# Exploring a nanobody interface with a Phytophthora DUF6818 protein

Our target was a DUF6818 domain-containing protein from Phytophthora.

Target sequence: MVQRGRRAGYHNYSVNEQMLLCTVAAEVKPLGRNMWEEVALEYNSRRGRSWLERDYDSLRRKFRNLYGKTKPTGNNDGFPPKLRPIALAHEVQYAIEMKGGAHVA

Starting nanobody, numbered sequentially along the chain: QVQLVESGGGLVQAGGSLRLSCVVSGSVFSIYIVGWYRQAPGKQRELVAAILPLGSTHYVDSVKGRFTISKDNAKKTVYLQMNSLKPEDTADYFCNLLTFSRGFDEVWGQGTQVTVSS

Folding the sequences together gives this model.
Amino acid sequence: MVQRGRRAGYHNYSVNEQMLLCTVAAEVKPLGRNMWEEVALEYNSRRGRSWLERDYDSLRRKFRNLYGKTKPTGNNDGFPPKLRPIALAHEVQYAIEMKGGAHVA
Amino acid sequence: QVQLVESGGGLVQAGGSLRLSCVVSGSVFSIYIVGWYRQAPGKQRELVAAILPLGSTHYVDSVKGRFTISKDNAKKTVYLQMNSLKPEDTADYFCNLLTFSRGFDEVWGQGTQVTVSS
Repeated sequence: MVQRGRRAGYHNYSVNEQMLLCTVAAEVKPLGRNMWEEVALEYNSRRGRSWLERDYDSLRRKFRNLYGKTKPTGNNDGFPPKLRPIALAHEVQYAIEMKGGAHVA
Repeated sequence: QVQLVESGGGLVQAGGSLRLSCVVSGSVFSIYIVGWYRQAPGKQRELVAAILPLGSTHYVDSVKGRFTISKDNAKKTVYLQMNSLKPEDTADYFCNLLTFSRGFDEVWGQGTQVTVSS
């Protein structure tokens, strides 16, 4: 099990960073490290100027964190911006699995 | 540039149905979320339904079971089928698109009025 390590300067992802991550992941549909490196190149080329540059491992781990959260159920909260990355991550992960054949097989 | 044009609003009796259309033009190859919002006079604009790129849907509780959001990729059109309409559904209905092609973009249509008479 990976232990949580903290060093000075580690930053949470903002909602906009999460949305960009999920958007790029939807475009690339990454299977394996090389494609997550593609996600990182594209994410960093499109990030906001004030945003932290992120390596592929940080992006992949954040994506897994988003996918691991409960899928929004369509509750009456108006689909707040905070839940949009989680919902998108679930859809993108399903598409990644379809690309790799894990669900179909 | 992305543009949204709504249509299909009108006057309908309570219990009736309408189908709203939102035609998306421009950069349609991007990953995007489409939502329908509504705004009654003197009220804030509220989400009604949303459809995600792979077809997952989200509805507010007040319309679940009555409204259905769907899309036709060939026509670049998102629909809102509204059944069992009630006077409280009376509002301007707006299509909204969220895309992240070059960072966050939000686009609104001009709206279509729905009036449900009792």

All the structures and binding effects here were predicted by computation, and none was measured in an experiment.

## Candidate 1: S56A and S101I

We began with two binder serines. S56 hydrogen-bonded to target E91 through both side chain and backbone, while the backbone of S101 bonded to target R46. With S56A and S101I, predicted binding was reduced, so the starting design remained our baseline. No reliable pose emerged, though losing the hydroxyl that met E91 may have contributed.

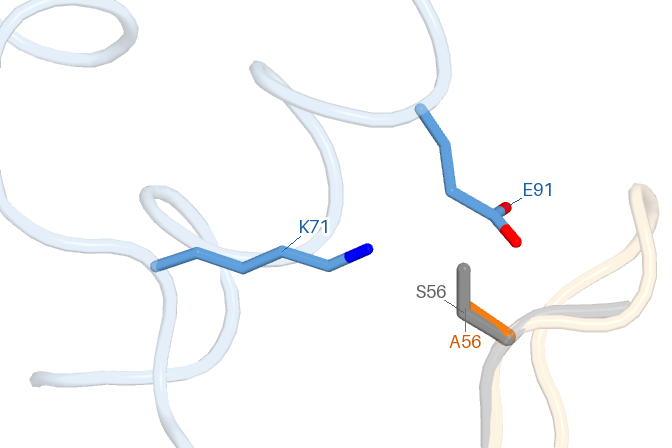
S56A overlaid on the baseline pose near target K71 and E91, with the old side chain gray, the new one orange and target residues blue. Each close-up shows one of several predicted models, with close polar atoms joined by dashes; the text goes by what most predictions agree on, which may be fewer bonds.

## Candidate 2: A50Y, L52R, L54N and F100V

In the binder's CDR2 loop, A50 touched target F79, L52 touched F79, A87 and E91, and L54 met E91. In CDR3, F100 lay against target M19, L20 and T23. Together, the replacements were predicted to be strongly deleterious and were discarded. The binder could not be placed with confidence; crowding near F79 and lost hydrophobic contact were both plausible causes.

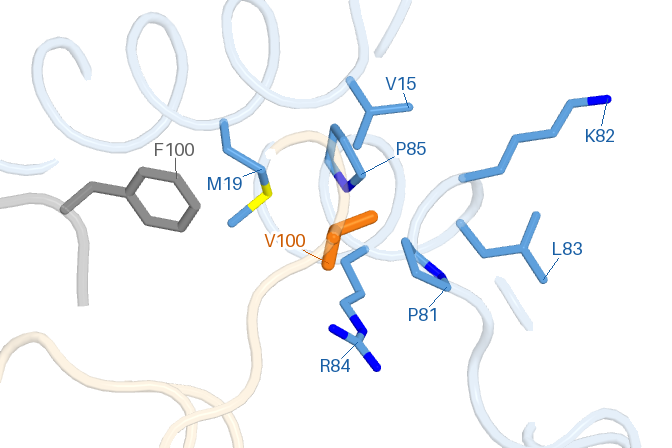
F100V overlaid on the baseline pose, with target residues including V15, M19 and R84.

## Candidate 3: S56K, Y59L, S101G and R102Q

Here the two serines changed again, along with binder Y59, which grazed target G74 and N75, and binder R102, which grazed target R46. Predicted binding was sharply reduced, and the baseline stood. You might expect lysine to suit the acidic E91, but no dependable pose supported that pairing. Perhaps it was too long for a site where serine bonded at close range.

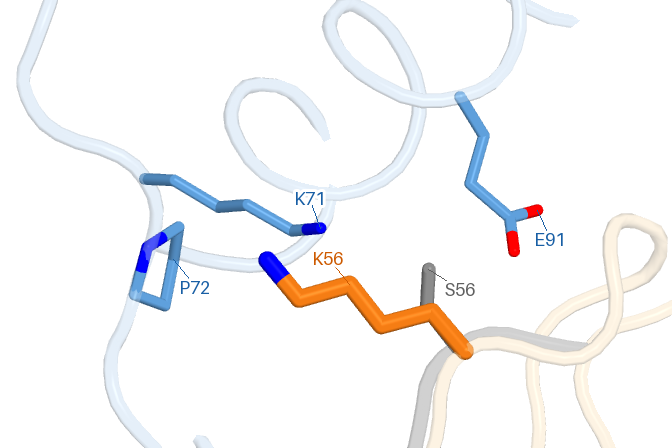
S56K overlaid on the baseline pose beside target K71 and E91.

## Candidate 4: S56P and F100Y

This pair altered binder S56, the partner of target E91, and binder F100, which covered target M19, L20 and T23. It was predicted to be highly deleterious and was dropped. Without a trustworthy structure, we could only infer why: proline lacks both serine's hydroxyl and its backbone NH, while tyrosine brings a polar group to a largely nonpolar patch.

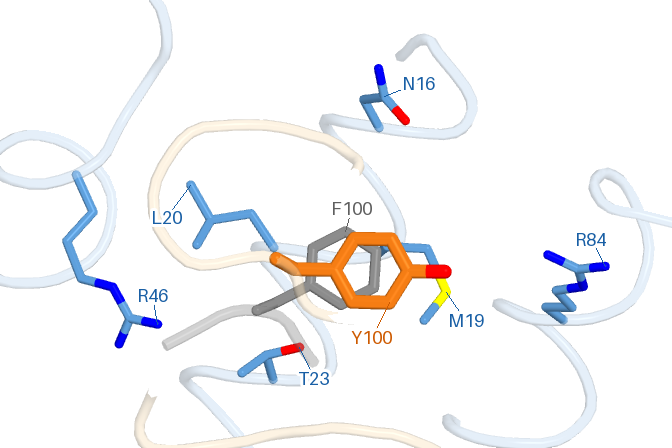
F100Y with target N16, M19, L20, T23, R46 and R84.

## Candidate 5: L52M and S101W

Binder L52 rested on target F79, A87 and E91, and binder S101 offered its backbone to target R46. After both replacements, predicted binding was essentially unchanged, so the baseline stayed. M52 kept leucine's contacts and added target L88, suggesting that another flexible hydrophobe fitted there. W101 leaned on R46, but the backbone bonds from binder positions 100 and 101 disappeared, possibly offsetting any gain.

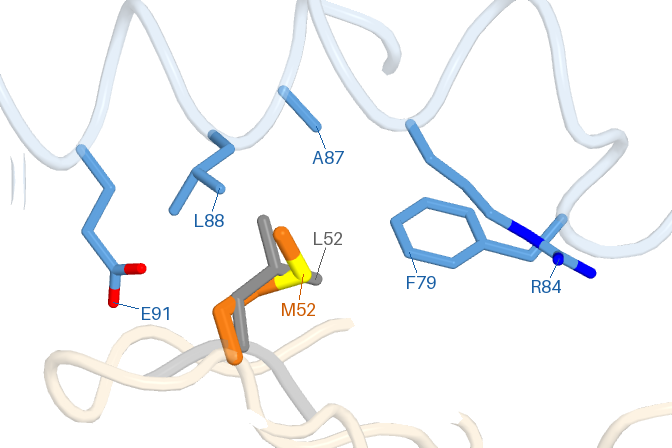
L52M among target F79, R84, A87, L88 and E91.

## Candidate 6: H58F and F104L

Binder H58 sat against G74 and F79 in a target loop, whereas binder F104 had no steady partner. Predicted binding was improved by these replacements, and both entered the baseline. F58 spread across target P72, T73, G74, F79 and A87, and L104 just reached target N16. The nonpolar ring may have covered the loop better, but neither replacement was tested alone.

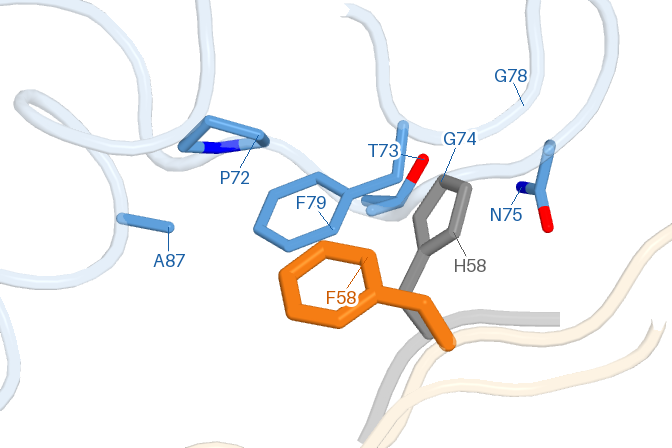
H58F with target residues including P72, T73, G74, F79 and A87.

## Candidate 7: I31R and F100R

Next, arginine replaced two binder hydrophobes: I31, which touched target T23 and A26, and F100, now on target N16, M19, L20 and T23. The combination was predicted to be severely deleterious and was set aside. No convincing complex formed, probably because burying charged groups against this helical surface was costly.

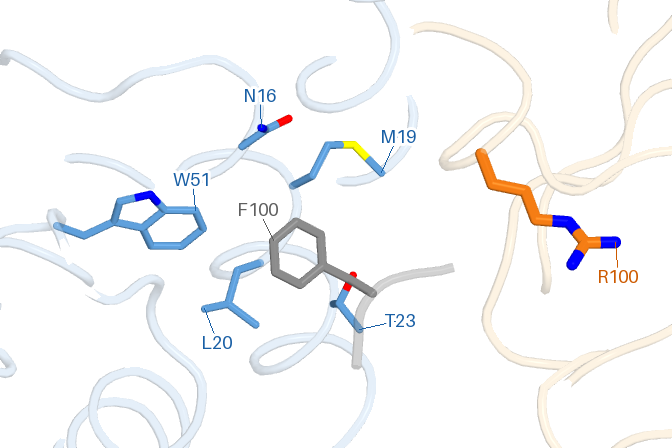
F100R overlaid on the baseline pose with target N16, M19, L20, T23 and W51.

## Candidate 8: F29S, F58H, L98I and T99S

Binder F29 and T99 had no lasting contacts, L98 leaned on target R84, and binder F58 covered the target loop around G74. This set was predicted to be neutral and was not retained. I98 still met R84, H58 hydrogen-bonded to the backbone of target T73, and binder L54 gained target V92. Histidine's polar bond may have compensated for its narrower packing.

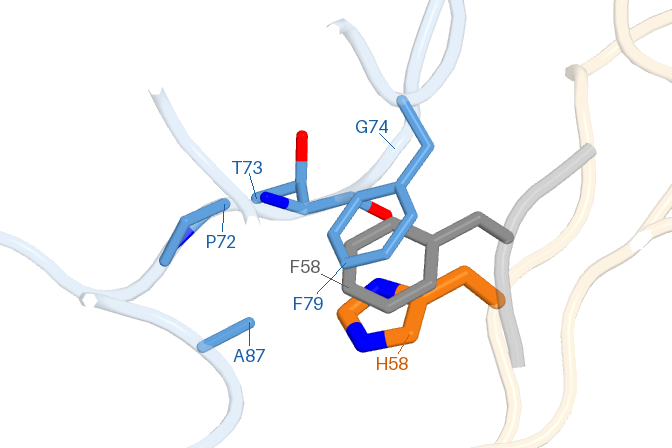
F58H with target P72, T73, G74, F79 and A87.

## Candidate 9: L52D and P53Y

These binder neighbours shared a surface, with L52 on target F79, A87 and E91, and P53 on target L88. Replacing them greatly reduced predicted binding, and the baseline held. The pose was unresolved, but aspartate could have repelled E91, and tyrosine could have disturbed a turn shaped by proline.

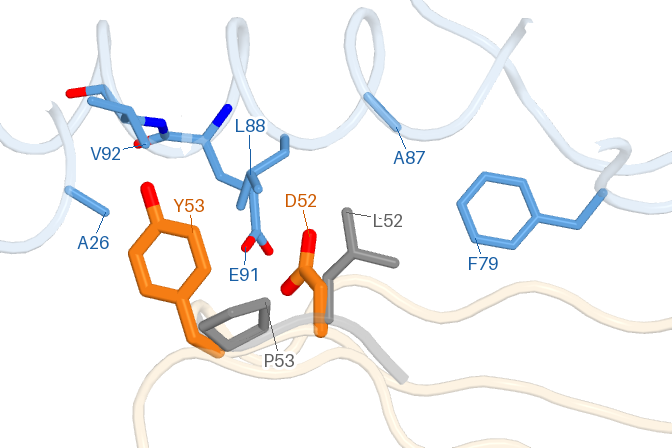
P53Y and L52D overlaid on the baseline pose, with target residues including F79, A87, L88 and E91.

## Candidate 10: L54P, L98T, F100P and S101D

Binder L54 made a backbone bond to target E91. In CDR3, L98 touched target R84, F100 covered the target helix around L20, and S101 brushed target R46. Predicted binding was much reduced, and nothing was kept. With no credible pose, the cause stayed open, although the prolines might have distorted both binder loops.

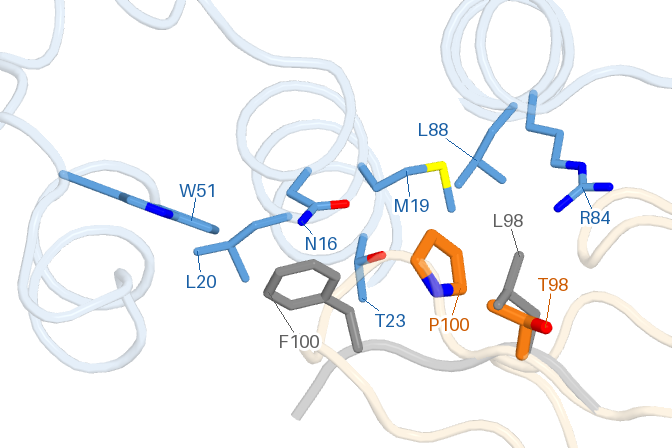
F100P and L98T overlaid on the baseline pose, with target residues including M19, L20, T23 and R84.

## Candidate 11: F29P and F58H

Histidine again replaced binder F58 on the target loop, this time alongside proline at the noncontacting F29. Predicted binding was about unchanged, leaving the baseline in place. H58 touched target T73, G74 and F79 and bonded to the G74 backbone, while binder F100 lost target M19. This second neutral reversal cautioned against crediting phenylalanine alone for candidate 6.

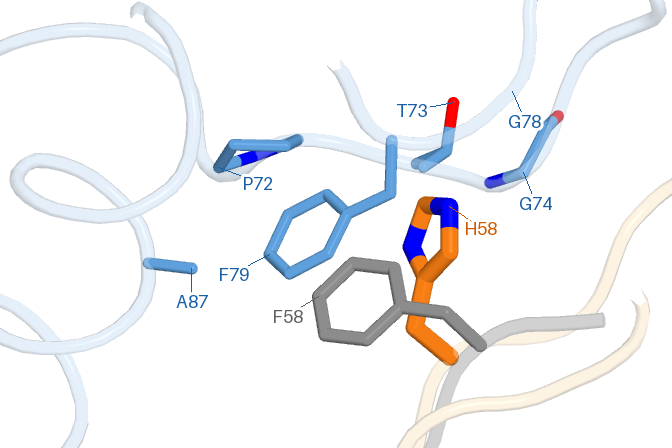
F58H beside target P72, T73, G74, G78, F79 and A87.

## Candidate 12: I33R, S56I, Y59F and L98E

Binder I33 lightly touched target M19, F79 and R84, and Y59 skimmed target G74 and N75. Binder S56 and L98 rested against target E91 and R84, respectively. The replacements were predicted to be strongly deleterious and were dropped. No clear pose survived; arginine near R84 or a branched hydrophobe beside E91 might have been responsible.

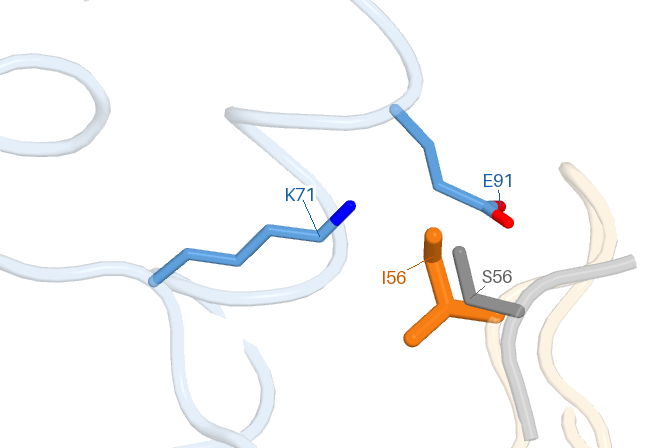
S56I overlaid on the baseline pose near target K71 and E91.

## Candidate 13: F58V and L104I

Binder F58 spanned target P72, T73, G74, F79 and A87, while L104 scarcely reached target N16. With these replacements predicted binding was reduced, so neither went forward. V58 retained only F79, although I104 settled against N16 and contacts appeared elsewhere. Valine was probably too small to cover the loop as phenylalanine and histidine had.

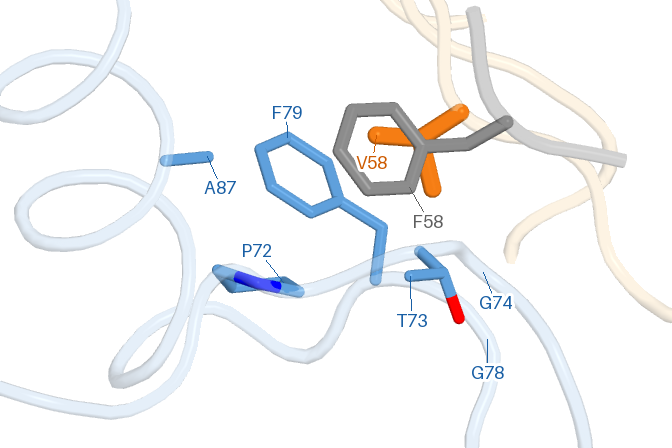
F58V with target P72, T73, G74, G78, F79 and A87.

## Candidate 14: I33E and F100P

Binder I33 lay at the edge of target M19, F79 and R84, and F100 covered target N16, M19, L20 and T23. Predicted binding was heavily reduced, and the pair was discarded. E33 did form a salt bridge with R84, but the pose shifted, P100 touched only target N16 and W51, and binder G55 lost its bond to target E91. The new charge pair apparently could not repay those losses.

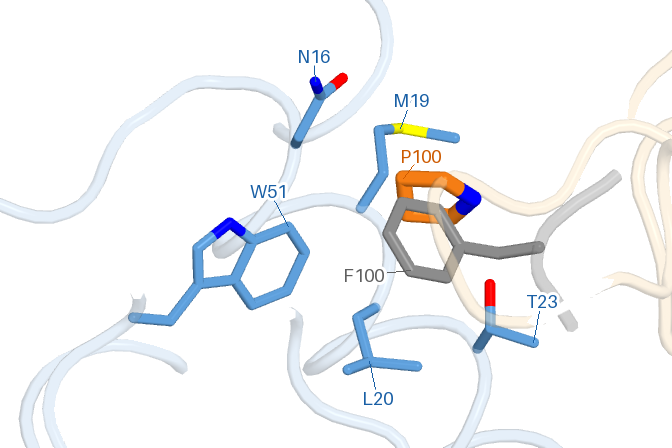
F100P with target N16, M19, L20, T23 and W51.

## Candidate 15: S30N and S56N

Asparagine replaced binder S30, which had no steady contact, and S56, which in this baseline simply rested against target E91. The pair was predicted to be beneficial and became the baseline. N56 hydrogen-bonded to E91, while N30 still had no regular partner. Binder Y59 and D61 gained backbone bonds to target G78 and D77, although binder G55 lost its bond to E91. The benefit may have come from this wider rearrangement.

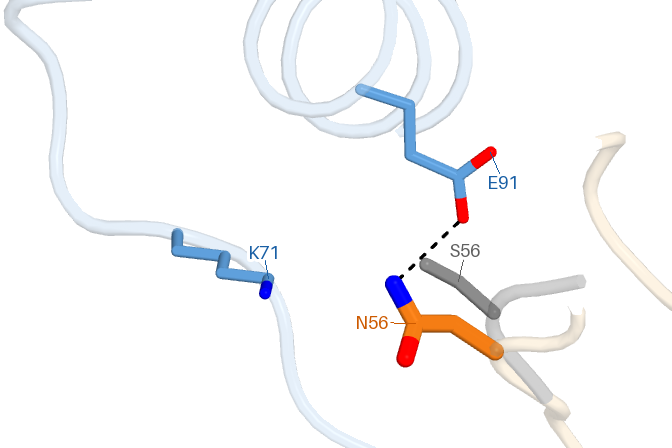
S56N beside target K71 and E91.

## Candidate 16: P53A and N56S

Binder P53 sat on target L88, and N56 bonded to target E91. Predicted binding was greatly reduced by this pair, so the baseline stayed. A53 hardly reached L88, and although S56 bonded to E91, the recently gained bonds to target G78 and D77 vanished. Since serine had served at 56 before, losing proline's packing and rigidity seemed the likelier cause.

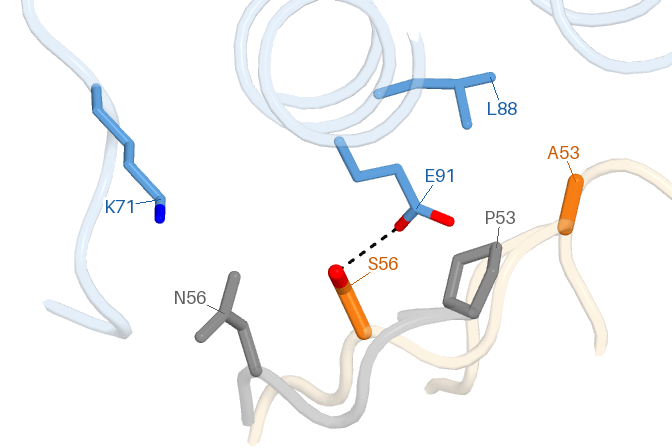
N56S and P53A with target K71, L88 and E91.

## Candidate 17: A50V, N56S, L98I and F100M

Binder A50, N56 and L98 met target F79, E91 and R84, respectively, while F100 now touched target N16, L20 and W51. Predicted binding was improved, and all four replacements joined the baseline. In a shifted pose, V50, S56 and I98 kept those partners, and M100 lay on target M19, L20 and T23. Flexible methionine may have suited that helix, and valine may have filled space beside F79, but their contributions were not separated.

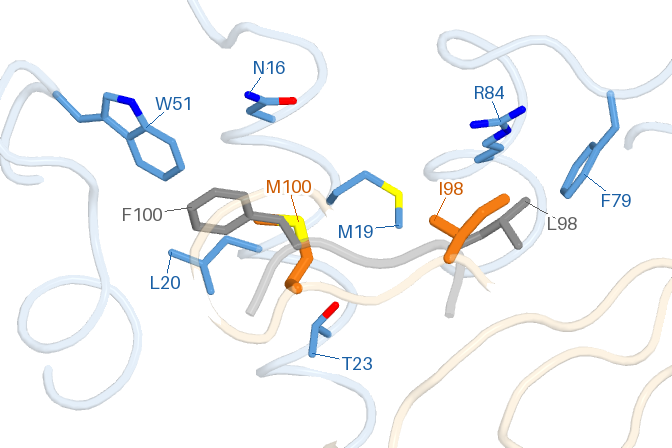
F100M and L98I with target residues including M19, L20, T23 and R84.

## Candidate 18: P53G and S56T

Again binder P53 rested on target L88, with S56 bonded to target E91. These replacements were predicted to be deleterious and were not kept. T56 preserved serine's interactions, whereas G53 traded the L88 contact for a backbone bond to E91. As with alanine, the loss of proline's ring was the more plausible explanation.

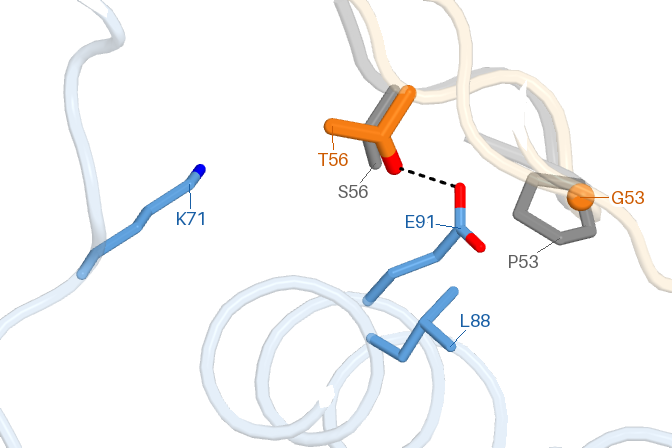
S56T and P53G with target K71, L88 and E91.

## Candidate 19: L52E and F58I

Binder L52 touched target A87 and E91, and F58 covered target T73, G74 and F79. Predicted binding was sharply reduced, and the baseline stood. No reliable pose was available, but acid beside E91 and the loss of a flat ring on the loop were both reasonable suspects.

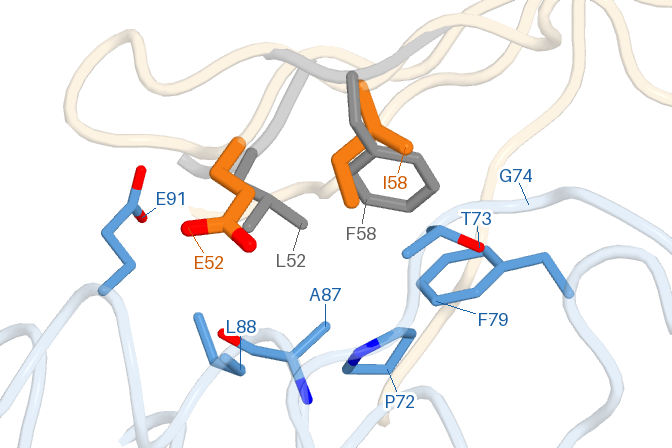
F58I and L52E overlaid on the baseline pose, with target residues including G74, F79, A87 and E91.

## What the predictions favored

The best design was candidate 17, with predicted binding greatly improved over the start. It carried S30N, A50V, H58F, L98I, F100M and F104L, with serine restored at 56.

Final sequence: QVQLVESGGGLVQAGGSLRLSCVVSGSVFNIYIVGWYRQAPGKQRELVAVILPLGSTFYVDSVKGRFTISKDNAKKTVYLQMNSLKPEDTADYFCNLITMSRGLDEVWGQGTQVTVSS

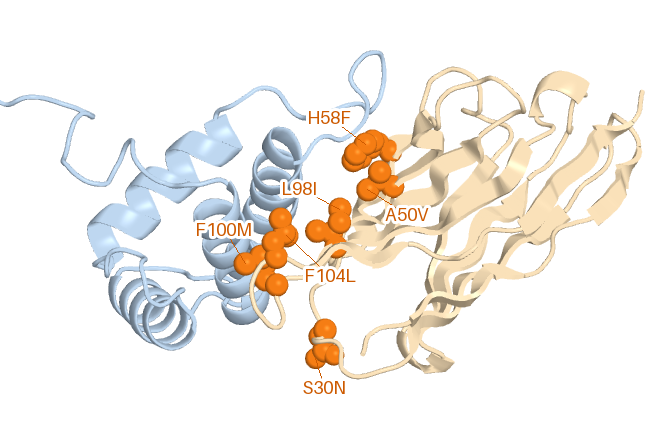
The final complex, with the target pale blue, the binder pale orange and side chains differing from the start as orange spheres.

So what did this target want? Because replacements always came in groups, our answers were inferences. Around target E91, the predictions favored backbone hydrogen bonds from binder positions 54 to 56, a small polar residue at 56, and proline at 53 against target L88. They also favored leucine or methionine at binder 52, a small hydrophobe at 50 against target F79, and a flat ring at 58 over target T73, G74 and F79.

Elsewhere, they favored nonpolar binder side chains: isoleucine at 31 against target T23 and A26, methionine or phenylalanine at 100 against target M19, L20 and T23, and leucine or isoleucine at 98 against target R84. In the final model, binder L104 also met target N16 and M19, and binder E106 formed a salt bridge with R84.

The predictions disfavored combinations that put charge at binder 31, 33, 52, 98 or 100, introduced proline at 54, 56 or 100, or removed the rings at 53 and 58.